Fitting an antibody to a TY-Chap domain

The surface this antibody Fv covers combines a helix, where nonpolar side chains sit among lysine and arginine, with nearby strands and loops. It belongs to a TY-Chap central domain-containing protein from Bacteroidales. All structures and outcomes here are computed, not measured.

Target sequence: MTRHEMVVSVLQSLGFKPQIDDEGDIFIRYQMKTFYVMGSSSDDEDYLVVVFPQMYEVNEGEETKVLAVCNKITREIKLAKVYIDQTLKNVSAGCEFYYNGEESLKTCLDKAIEILGMVRLTFIKTMRSFD

Starting antibody: VH: QVQLQQSGAELVRPGTSVKMSCKAAGYDIKYYYTGWIKQRPGHGLEWIGDISALDGETNYNEKFKVKATLTADTSSVTAYMQLSSLTSEDSAIYYCTRSRDGLIDYWGQGTLVTVSA VL: DIVMTQSPSSLAMSVGQKVTLSCKSSQSVTFELMDLDFLAWYQQKPGQSPKMLVYFASYRQSGVPDRFIGSGSGTDFTLTISSVQAEDLADYFCQQALQLPYTFGAGTKLELK

Predicted starting complex, target first:
């Protein structure tokens, strides 16, 4: 069973409906959010990242505040990496992990999706606290 | 400016069906569910369910899963709710809502449904 | 389903008085890992649609006067109106947004003497 096949199978066992995009990347829709499950380009079989792309659009003039909030959440919330993407216009989040076998993968995916499902709300709350 | 424009009041007979609409404008629909809330005097507010106008994904309150059918037309950004097998218990004001993560930050004006023999 | 219990069911107050509305949930509506309170308060004036006053238990929606103060966590929440105005005549509802189905309290009717 390939990593790709194992990820799809595990996501289905967790109750998600994984799909594959034109680039071959696995994604799920969850509560109006799109999460991608991606590997490394180096064929590192034991590494995955779950990505929540473009969870917040950065408005002009708020860049410094957004960076401070990204830093705070990344520092304080387990597994969460929150960052402004390369366009400098969007905030994305990710949870990275190494896993060992299917049961480990299931635990890691389940936790990563739980965290990413709440991270936008944490971001909005934290943005409000800097006012 | 956010708009949720609901269709007009309905006077209908028991045993029939009714379909109401909620046209959305003024916001990015990819982030929000369109929800439906029932309000009767003395019964408070009841969440019926919600639907994405982007892809038709739905969530239903199990109490209403047989009674209500939610659909959407992405091109017109319009959500629909059909109520079937109407009884007097279905006489209510029905609100459509804009929600994100269960929080409702905008409510339509409501559609009054009166079920009368 | 999470049951939301509001008290009192109705309340009569004079302009300028402080009012406190209670909302209790049958189980916690706080996501502890990230300290998020999935509790909102809505106001419905006679003949109007509801509108959001407070989200995340304590954050006022844009345009809501400072006299509306939400507080609480877990299962016990309050909405305080620090100095009631004549325009505050309305029904007030709490709602949990932690899990499906989303549920509302039965409401508190605020009447002015």
């Amino acid at each position: 069973m390939t990593r790709h096949e194992m990820v799809v199978s595990v996501l289905q066992s967790l109750g998600f409906k994984p799909q594959i995009d034109d680039e071959g990347d696995i994604f799920i829709r969850y509560q109006m959010k799109t999460f991608y499950v991606m590997g490394s380009s180096s064929d590192d079989e034991d590494y995955l990242v779950v990505v929540f792309p473009q969870m917040y659009e950065v408005n002009e003039g708020e860049e410094t505040k957004v960076l401070a909030v990204c830093n705070k959440i990344t520092r304080e919330i387990k597994l969460a990496k929150v960052y402004i993407d390369q366009t400098l216009k969007n905030v994305s989040a990710g949870c990275e992990f190494y896993y060992n076998g299917e049961e480990s993968l299931k635990t890691c995916l389940d936790k990563a999706i739980e965290i990413l499902g709440m991270v936008r709300l944490t971001f909005i709350k934290t943005m409000r606290s800097f006012d | 400016q956010v708009q949720l424009q609901q269709s007009g009041a309905e006077l209908v007979r028991p045993g029939t069906s009714v379909k109401m609409s909620c046209k959305a404008a003024g916001y990015d629909i990819k982030y929000y569910y369109t929800g439906w809330i029932k309000q009767r005097p003395g019964h408070g507010l009841e969440w019926i369910g919600d639907i994405s106008a982007l892809d038709g994904e739905t969530n239903y309150n199990e109490k209403f899963k047989v009674k209500a059918t939610l659909t959407a037309d992405t091109s017109s950004v319009t959500a629909y709710m059909q109520l079937s097998s109407l009884t007097s218990e279905d006489s209510a004001i029905y609100y459509c809502t804009r929600s994100r993560d269960g929080l409702i930050d905008y409510w339509g004006q409501g559609t009054l449904v009166t079920v009368s023999a | 389903d999470i049951v939301m219990t509001q008290s009192p069911s109705s309340l009569a107050m004079s302009v300028g008085q402080k009012v406190t509305l209670s909302c209790k949930s049958s189980q916690s509506v706080t996501f502890e890992l990230m300290d998020l309170d999935f509790l909102a308060w809505y106001q419905q004036k006679p003949g109007q649609s509801p509108k959001m006053l407070v989200y995340f238990a304590s954050y006022r929606q844009s345009g809501v006067p400072d006299r509306f103060i939400g507080s609480g966590s877990g299962t016990d929440f309050t909405l305080t109106i620090s100095s009631v105005q004549a325009e505050d005549l309305a029904d007030y509802f709490c709602q949990q947004a932690l899990q499906l189905p989303y549920t509302f309290g039965a409401g508190t009717k605020l009447e002015l003497k």

Numbering is sequential along each chain. Each design builds on the best design so far, and only advantageous substitutions carry forward.

Problem: What happens with heavy-chain Asp101→His and light-chain Tyr55→Trp?

Solution: The pair is predicted to be severely damaging. Heavy-chain Asp101, in CDR-H3, starts with salt bridges to target Lys33 and Arg120 and rests against Leu121, while light-chain framework Tyr55 hydrogen-bonds to target Arg128. The new design has no reliable pose, perhaps through losing the charge, the hydroxyl or both.

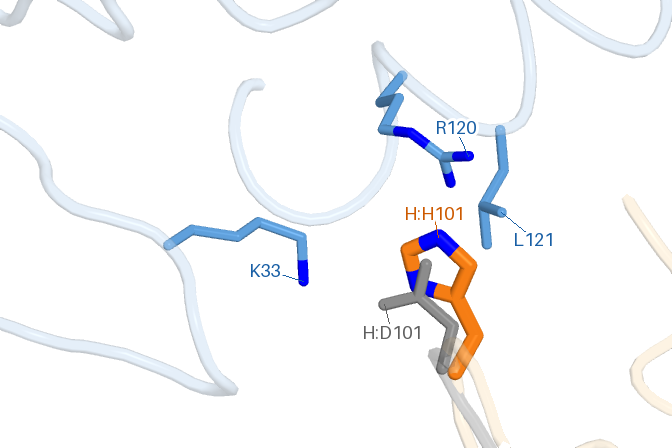
Heavy-chain Asp101→His is overlaid on the earlier pose, with the old side chain gray, the new one orange, and target Lys33, Arg120 and Leu121 blue. Here and below, any dashes link polar atoms that lie close in one sampled model; a bond that most other predictions lack is treated as absent in the text.

Problem: How do heavy-chain Glu57→Asp and light-chain Leu100→Phe fare?

Solution: They are predicted to be tolerated, without benefit. The shorter CDR-H2 acid stops grazing target Gln31 and Met32, while the CDR-L3 ring just reaches Gln31. Elsewhere, heavy-chain Asp101 loses its bridge to target Arg120, and light-chain Arg60 its backbone hydrogen bond to target Arg128.

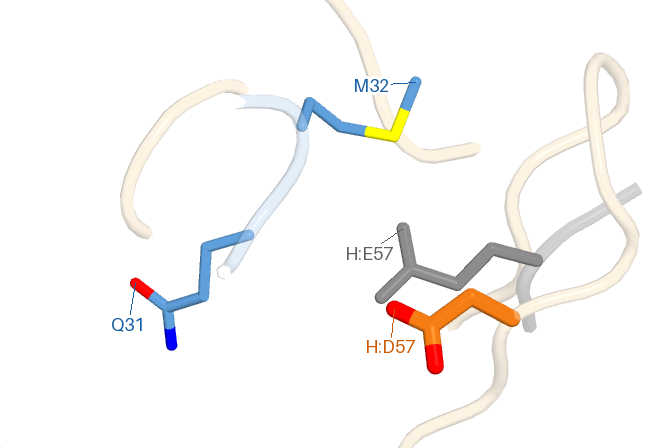
Heavy-chain Glu57→Asp is shown with target Gln31 and Met32.

Problem: What about heavy-chain Arg100→Asn with Asp101→Tyr?

Solution: This is predicted to be highly damaging. Heavy-chain Arg100 lies against target Arg120, so removing its charge might ease repulsion. However, the neighboring aspartate's salt bridges go too, and no dependable pose emerges.

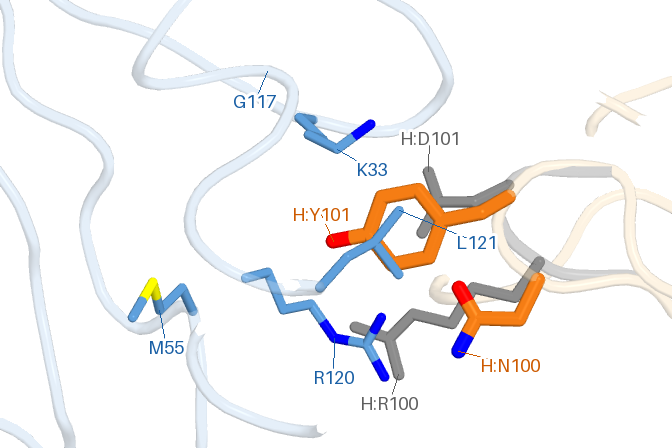
Heavy-chain Arg100→Asn and Asp101→Tyr are overlaid on the earlier pose near target Lys33, Met55 and Arg120.

Problem: What do light-chain Leu36→Asn and Tyr59→Trp do?

Solution: Together they are predicted to be very damaging. The CDR-L1 leucine covers target Met118 and Leu121, and the CDR-L2 tyrosine lies against target Lys125 and Arg128. Afterward the antibody's placement is uncertain. A polar amide may suit the greasy patch poorly, or tryptophan may be too bulky.

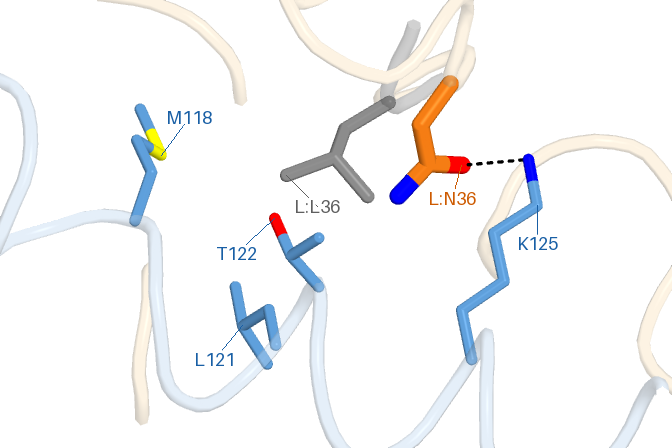
Light-chain Leu36→Asn appears with target Met118 and Leu121.

Problem: What if heavy-chain Ile29→Leu accompanies light-chain Leu36→Ile?

Solution: The combination is predicted to be damaging. Heavy-chain position 29 skims target Met32 either way, while light-chain Ile36 keeps target Leu121 but loses Met118. Light-chain Met34 gains target Thr122, and light-chain Arg60 loses its bond to target Arg128. Side-chain branching may matter even when size is unchanged.

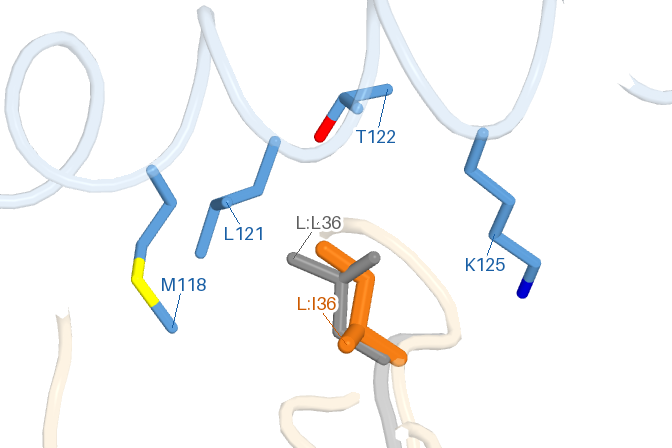
Light-chain Leu36→Ile is drawn with target Met118, Leu121 and Thr122.

Problem: What follows from heavy-chain Asp101→Ser and light-chain Tyr59→Leu?

Solution: The design is predicted to be severely damaging. Serine cannot form the salt bridges to target Lys33 and Arg120, and leucine removes the ring beside target Lys125 and Arg128. No trustworthy pose results, and either substitution could contribute.

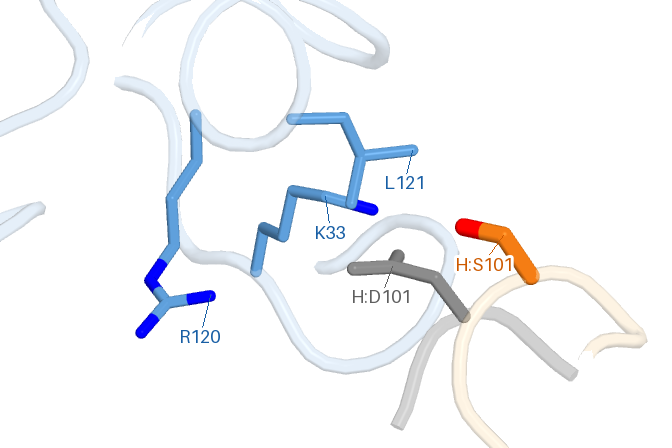
Heavy-chain Asp101→Ser appears with target Lys33, Arg120 and Leu121.

Problem: How does heavy-chain Leu54→Lys fare?

Solution: It is predicted to be highly damaging. This CDR-H2 leucine only brushes target Arg29, yet lysine leaves the complex without a convincing arrangement. Repulsion between the positive charges is a plausible cause.

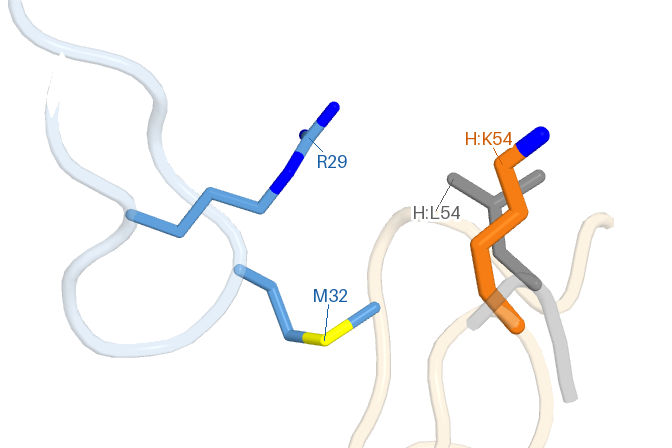
Heavy-chain Leu54→Lys is shown with target Arg29 and Met32.

Problem: What about heavy-chain Tyr33→Val with Asp101→Tyr?

Solution: These are predicted to be very damaging. They remove a CDR-H1 ring resting on target Gln31 and Met32, along with the acid pairing with target Lys33 and Arg120. The resulting pose is too uncertain to interpret.

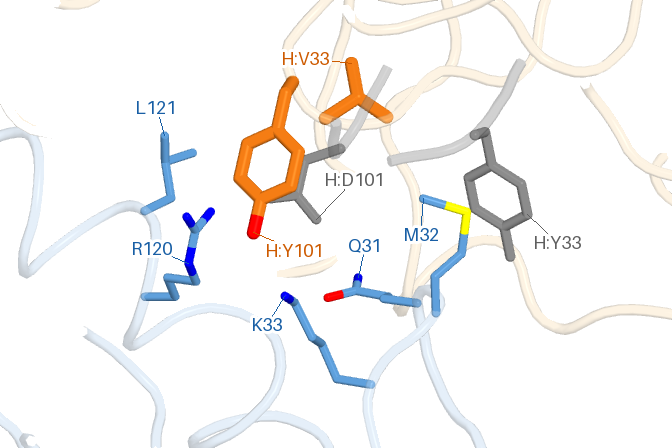
Heavy-chain Tyr33→Val and Asp101→Tyr appear with target Gln31, Met32, Lys33 and Arg120.

Problem: What does light-chain Asp35→Leu do?

Solution: This CDR-L1 substitution is predicted to be damaging. The backbone hydrogen bond to target Lys125 survives, but the salt bridge to that lysine disappears, suggesting that the charge contributes in this pose.

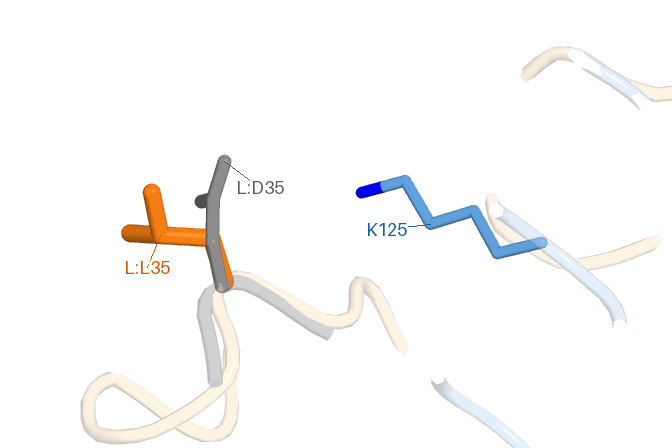
Light-chain Asp35→Leu is drawn with target Lys125.

Problem: What happens with heavy-chain Tyr31→Phe and light-chain Met34→Ile?

Solution: The pair is predicted to be strongly advantageous, giving a new best design so far. The pose shifts. Heavy-chain position 31, now without its hydroxyl, goes from grazing target Met32 to sitting against Pro53 and Gln54. Light-chain position 34 keeps target Met118, trades Ile77, Ile115 and Val119 for Leu121 and Thr122, and adds a backbone hydrogen bond to Lys125.

Elsewhere, heavy-chain Ser52 exchanges contact with target Met32 for a hydrogen bond to Arg29, and heavy-chain Leu54 settles onto target Phe27 and Thr34. Heavy-chain Tyr33 loses target Gln31, and heavy-chain Asp101 its bridge to target Lys33. Better overall seating may explain the gain, which neither substitution can claim alone.

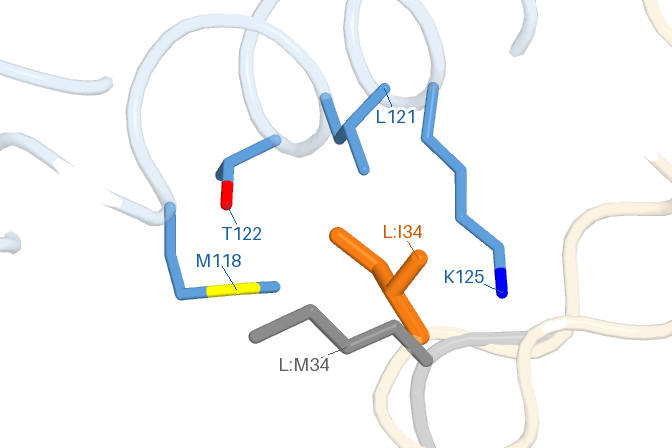
Light-chain Met34→Ile appears with target Met118, Leu121, Thr122 and Lys125, with the old antibody overlaid on the new pose.

Problem: How do light-chain Asp35→Ser and Phe56→Gln fare?

Solution: They are predicted to be severely damaging. The aspartate now hardly reaches target Lys125, whereas the CDR-L2 phenylalanine covers target Leu121 and Ile124. No reliable pose remains, possibly because polar glutamine suits that nonpolar patch poorly, though the two effects are not separated.

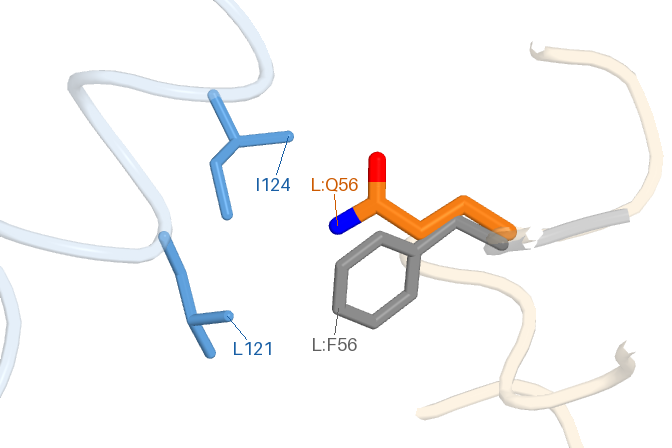
Light-chain Phe56→Gln is overlaid on the earlier pose beside target Leu121 and Ile124.

Problem: What do heavy-chain Ser52→Asn and Glu57→Asp do?

Solution: This CDR-H2 pair is predicted to be advantageous and is kept. Asparagine lies against target Arg29, to which serine offers a hydrogen bond. The shorter acid retains its salt bridge while also nestling against that arginine, and heavy-chain Phe31 gains target Thr34. A snugger fit around the arginine may be responsible.

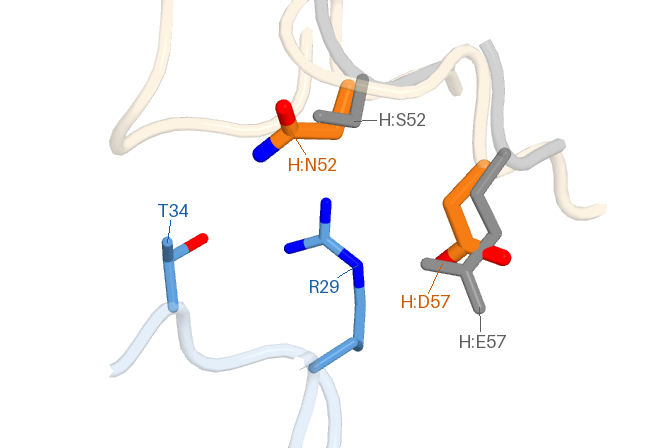
Heavy-chain Ser52→Asn and Glu57→Asp are shown with target Arg29 and Thr34.

Problem: What does heavy-chain Asp101→Tyr do alone?

Solution: By itself it is predicted to be highly damaging. A large neutral ring replaces the acid bridging to target Arg120, and the antibody cannot be placed reliably. Lost charge, added bulk or both could explain this.

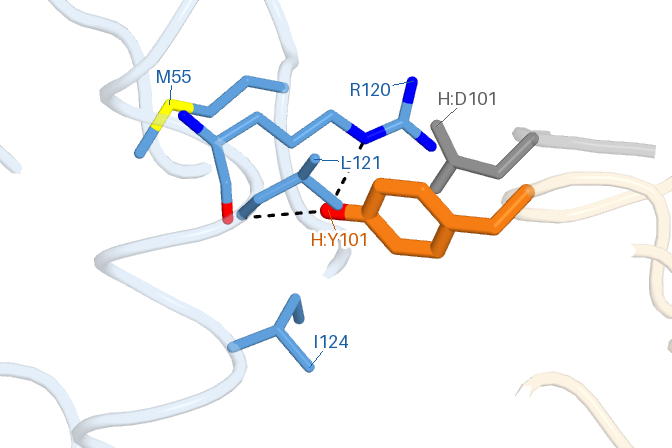
Heavy-chain Asp101→Tyr appears with target Met55, Arg120, Leu121 and Ile124.

Problem: What about light-chain Leu33→Lys?

Solution: Lysine is predicted to be advantageous here and carries forward. Both side chains touch target Met118 from CDR-L1, so the contacts do not explain the gain.

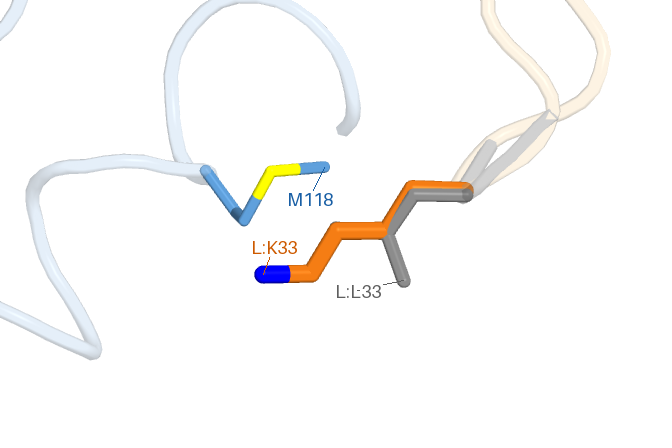
Light-chain Leu33→Lys is drawn with target Met118.

Problem: How does light-chain Phe56→Leu fare?

Solution: It is predicted to be tolerated, but is not kept. Leucine holds target Ile124 and loses Leu121, while light-chain Ile34 gains packing against target Lys125. A smaller nonpolar side chain apparently suffices.

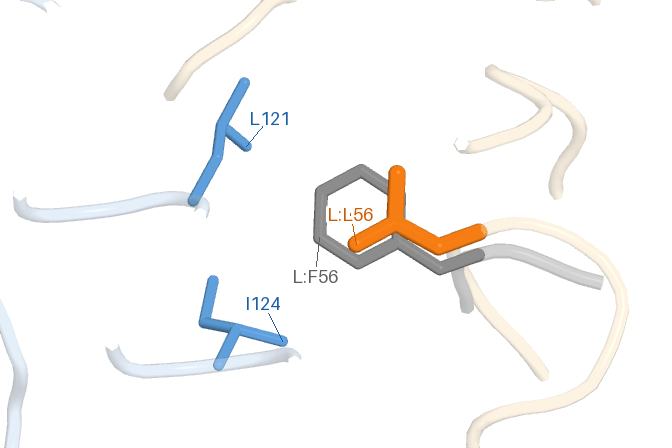
Light-chain Phe56→Leu is shown with target Leu121 and Ile124.

Problem: What follows from light-chain Phe31→Tyr and Tyr59→Phe?

Solution: The exchange is predicted to be neutral. The ring at 31 still covers target Met118 and Leu121, and the ring at 59 keeps target Ile124 and Arg128 while adding Lys125. Neither hydroxyl seems decisive.

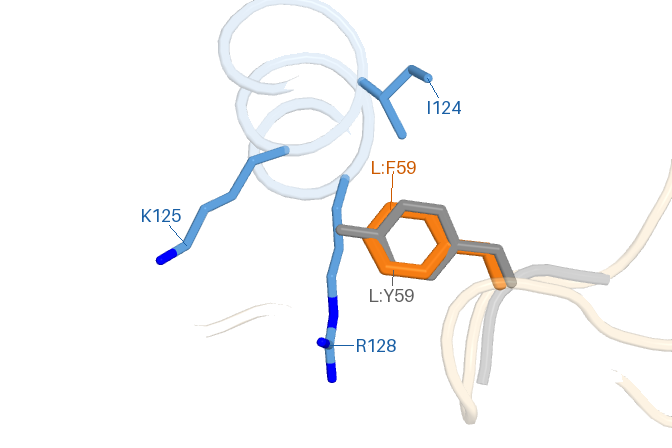
Light-chain Tyr59→Phe appears with target Ile124, Lys125 and Arg128.

Problem: What happens with heavy-chain Arg100→Lys and light-chain Tyr59→Leu?

Solution: Together they are predicted to be tolerated, with no gain. Lysine retains contact with target Met55 and Arg120 and a hydrogen bond to the Gln54 backbone. It loses the bond to the target Met55 backbone but avoids a close like charge at Arg120, which may compensate. Leucine keeps target Arg128 and gives up Ile124.

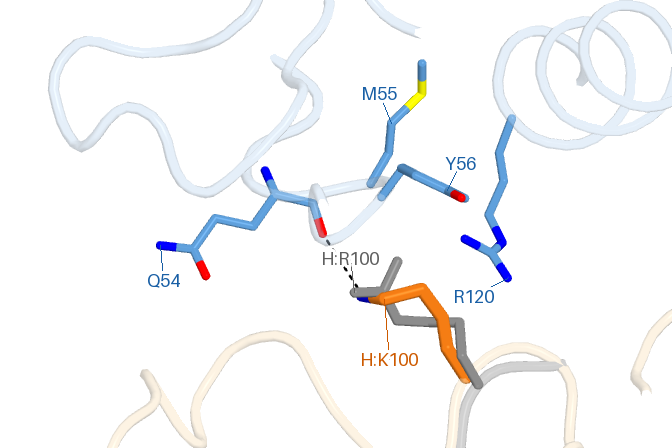
Heavy-chain Arg100→Lys is drawn with target Gln54, Met55 and Arg120.

The best design overall carries heavy-chain Tyr31→Phe, Ser52→Asn and Glu57→Asp with light-chain Leu33→Lys and Met34→Ile. This set is predicted to be strongly advantageous over the start, and its interface is modelled with confidence.

Final antibody: VH: QVQLQQSGAELVRPGTSVKMSCKAAGYDIKFYYTGWIKQRPGHGLEWIGDINALDGDTNYNEKFKVKATLTADTSSVTAYMQLSSLTSEDSAIYYCTRSRDGLIDYWGQGTLVTVSA VL: DIVMTQSPSSLAMSVGQKVTLSCKSSQSVTFEKIDLDFLAWYQQKPGQSPKMLVYFASYRQSGVPDRFIGSGSGTDFTLTISSVQAEDLADYFCQQALQLPYTFGAGTKLELK

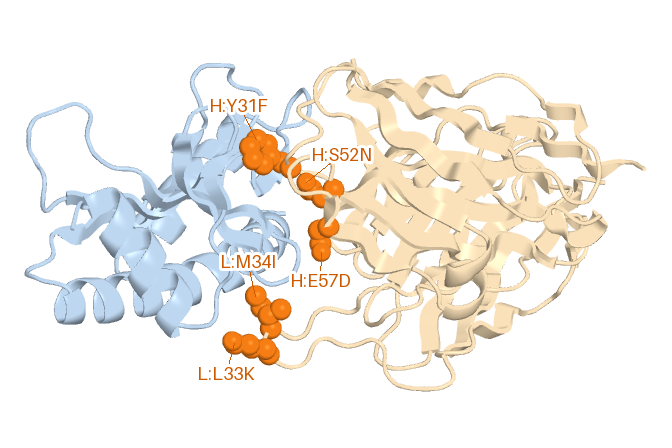
The final complex shows the target in pale blue and the antibody in pale orange, with substituted side chains as orange spheres.

On the target helix around Met118, Leu121 and Ile124, the predictions favor nonpolar cover from light-chain Phe31, Ile34, Leu36, Phe38 and Phe56, with lysine preferred to leucine at 33. Light-chain position 56 also accepts leucine, and 59 accepts phenylalanine or leucine in paired substitutions after the pose shift.

From the heavy chain, they favor nonpolar Phe31 against target Tyr36 and Pro53, and heavy-chain Leu54 against target Phe27. They also favor opposite charges: heavy-chain Asp101 meets target Arg120, heavy-chain Arg98 meets target Glu57, and heavy-chain Asp55 and Asp57 meet target Arg29, which heavy-chain Asn52 also hydrogen-bonds in the final model. Arginine or lysine at heavy-chain 100 reaches the target backbone.

The predictions argue against lysine at heavy-chain 54 and against replacing heavy-chain Asp101, although only tyrosine is tested alone there. Light-chain Asp35 appears worth keeping, at least in the starting pose. More tentatively, since the evidence comes from pairs, they disfavor polar amides at light-chain 36 and 56, where the antibody faces the helix's nonpolar patch.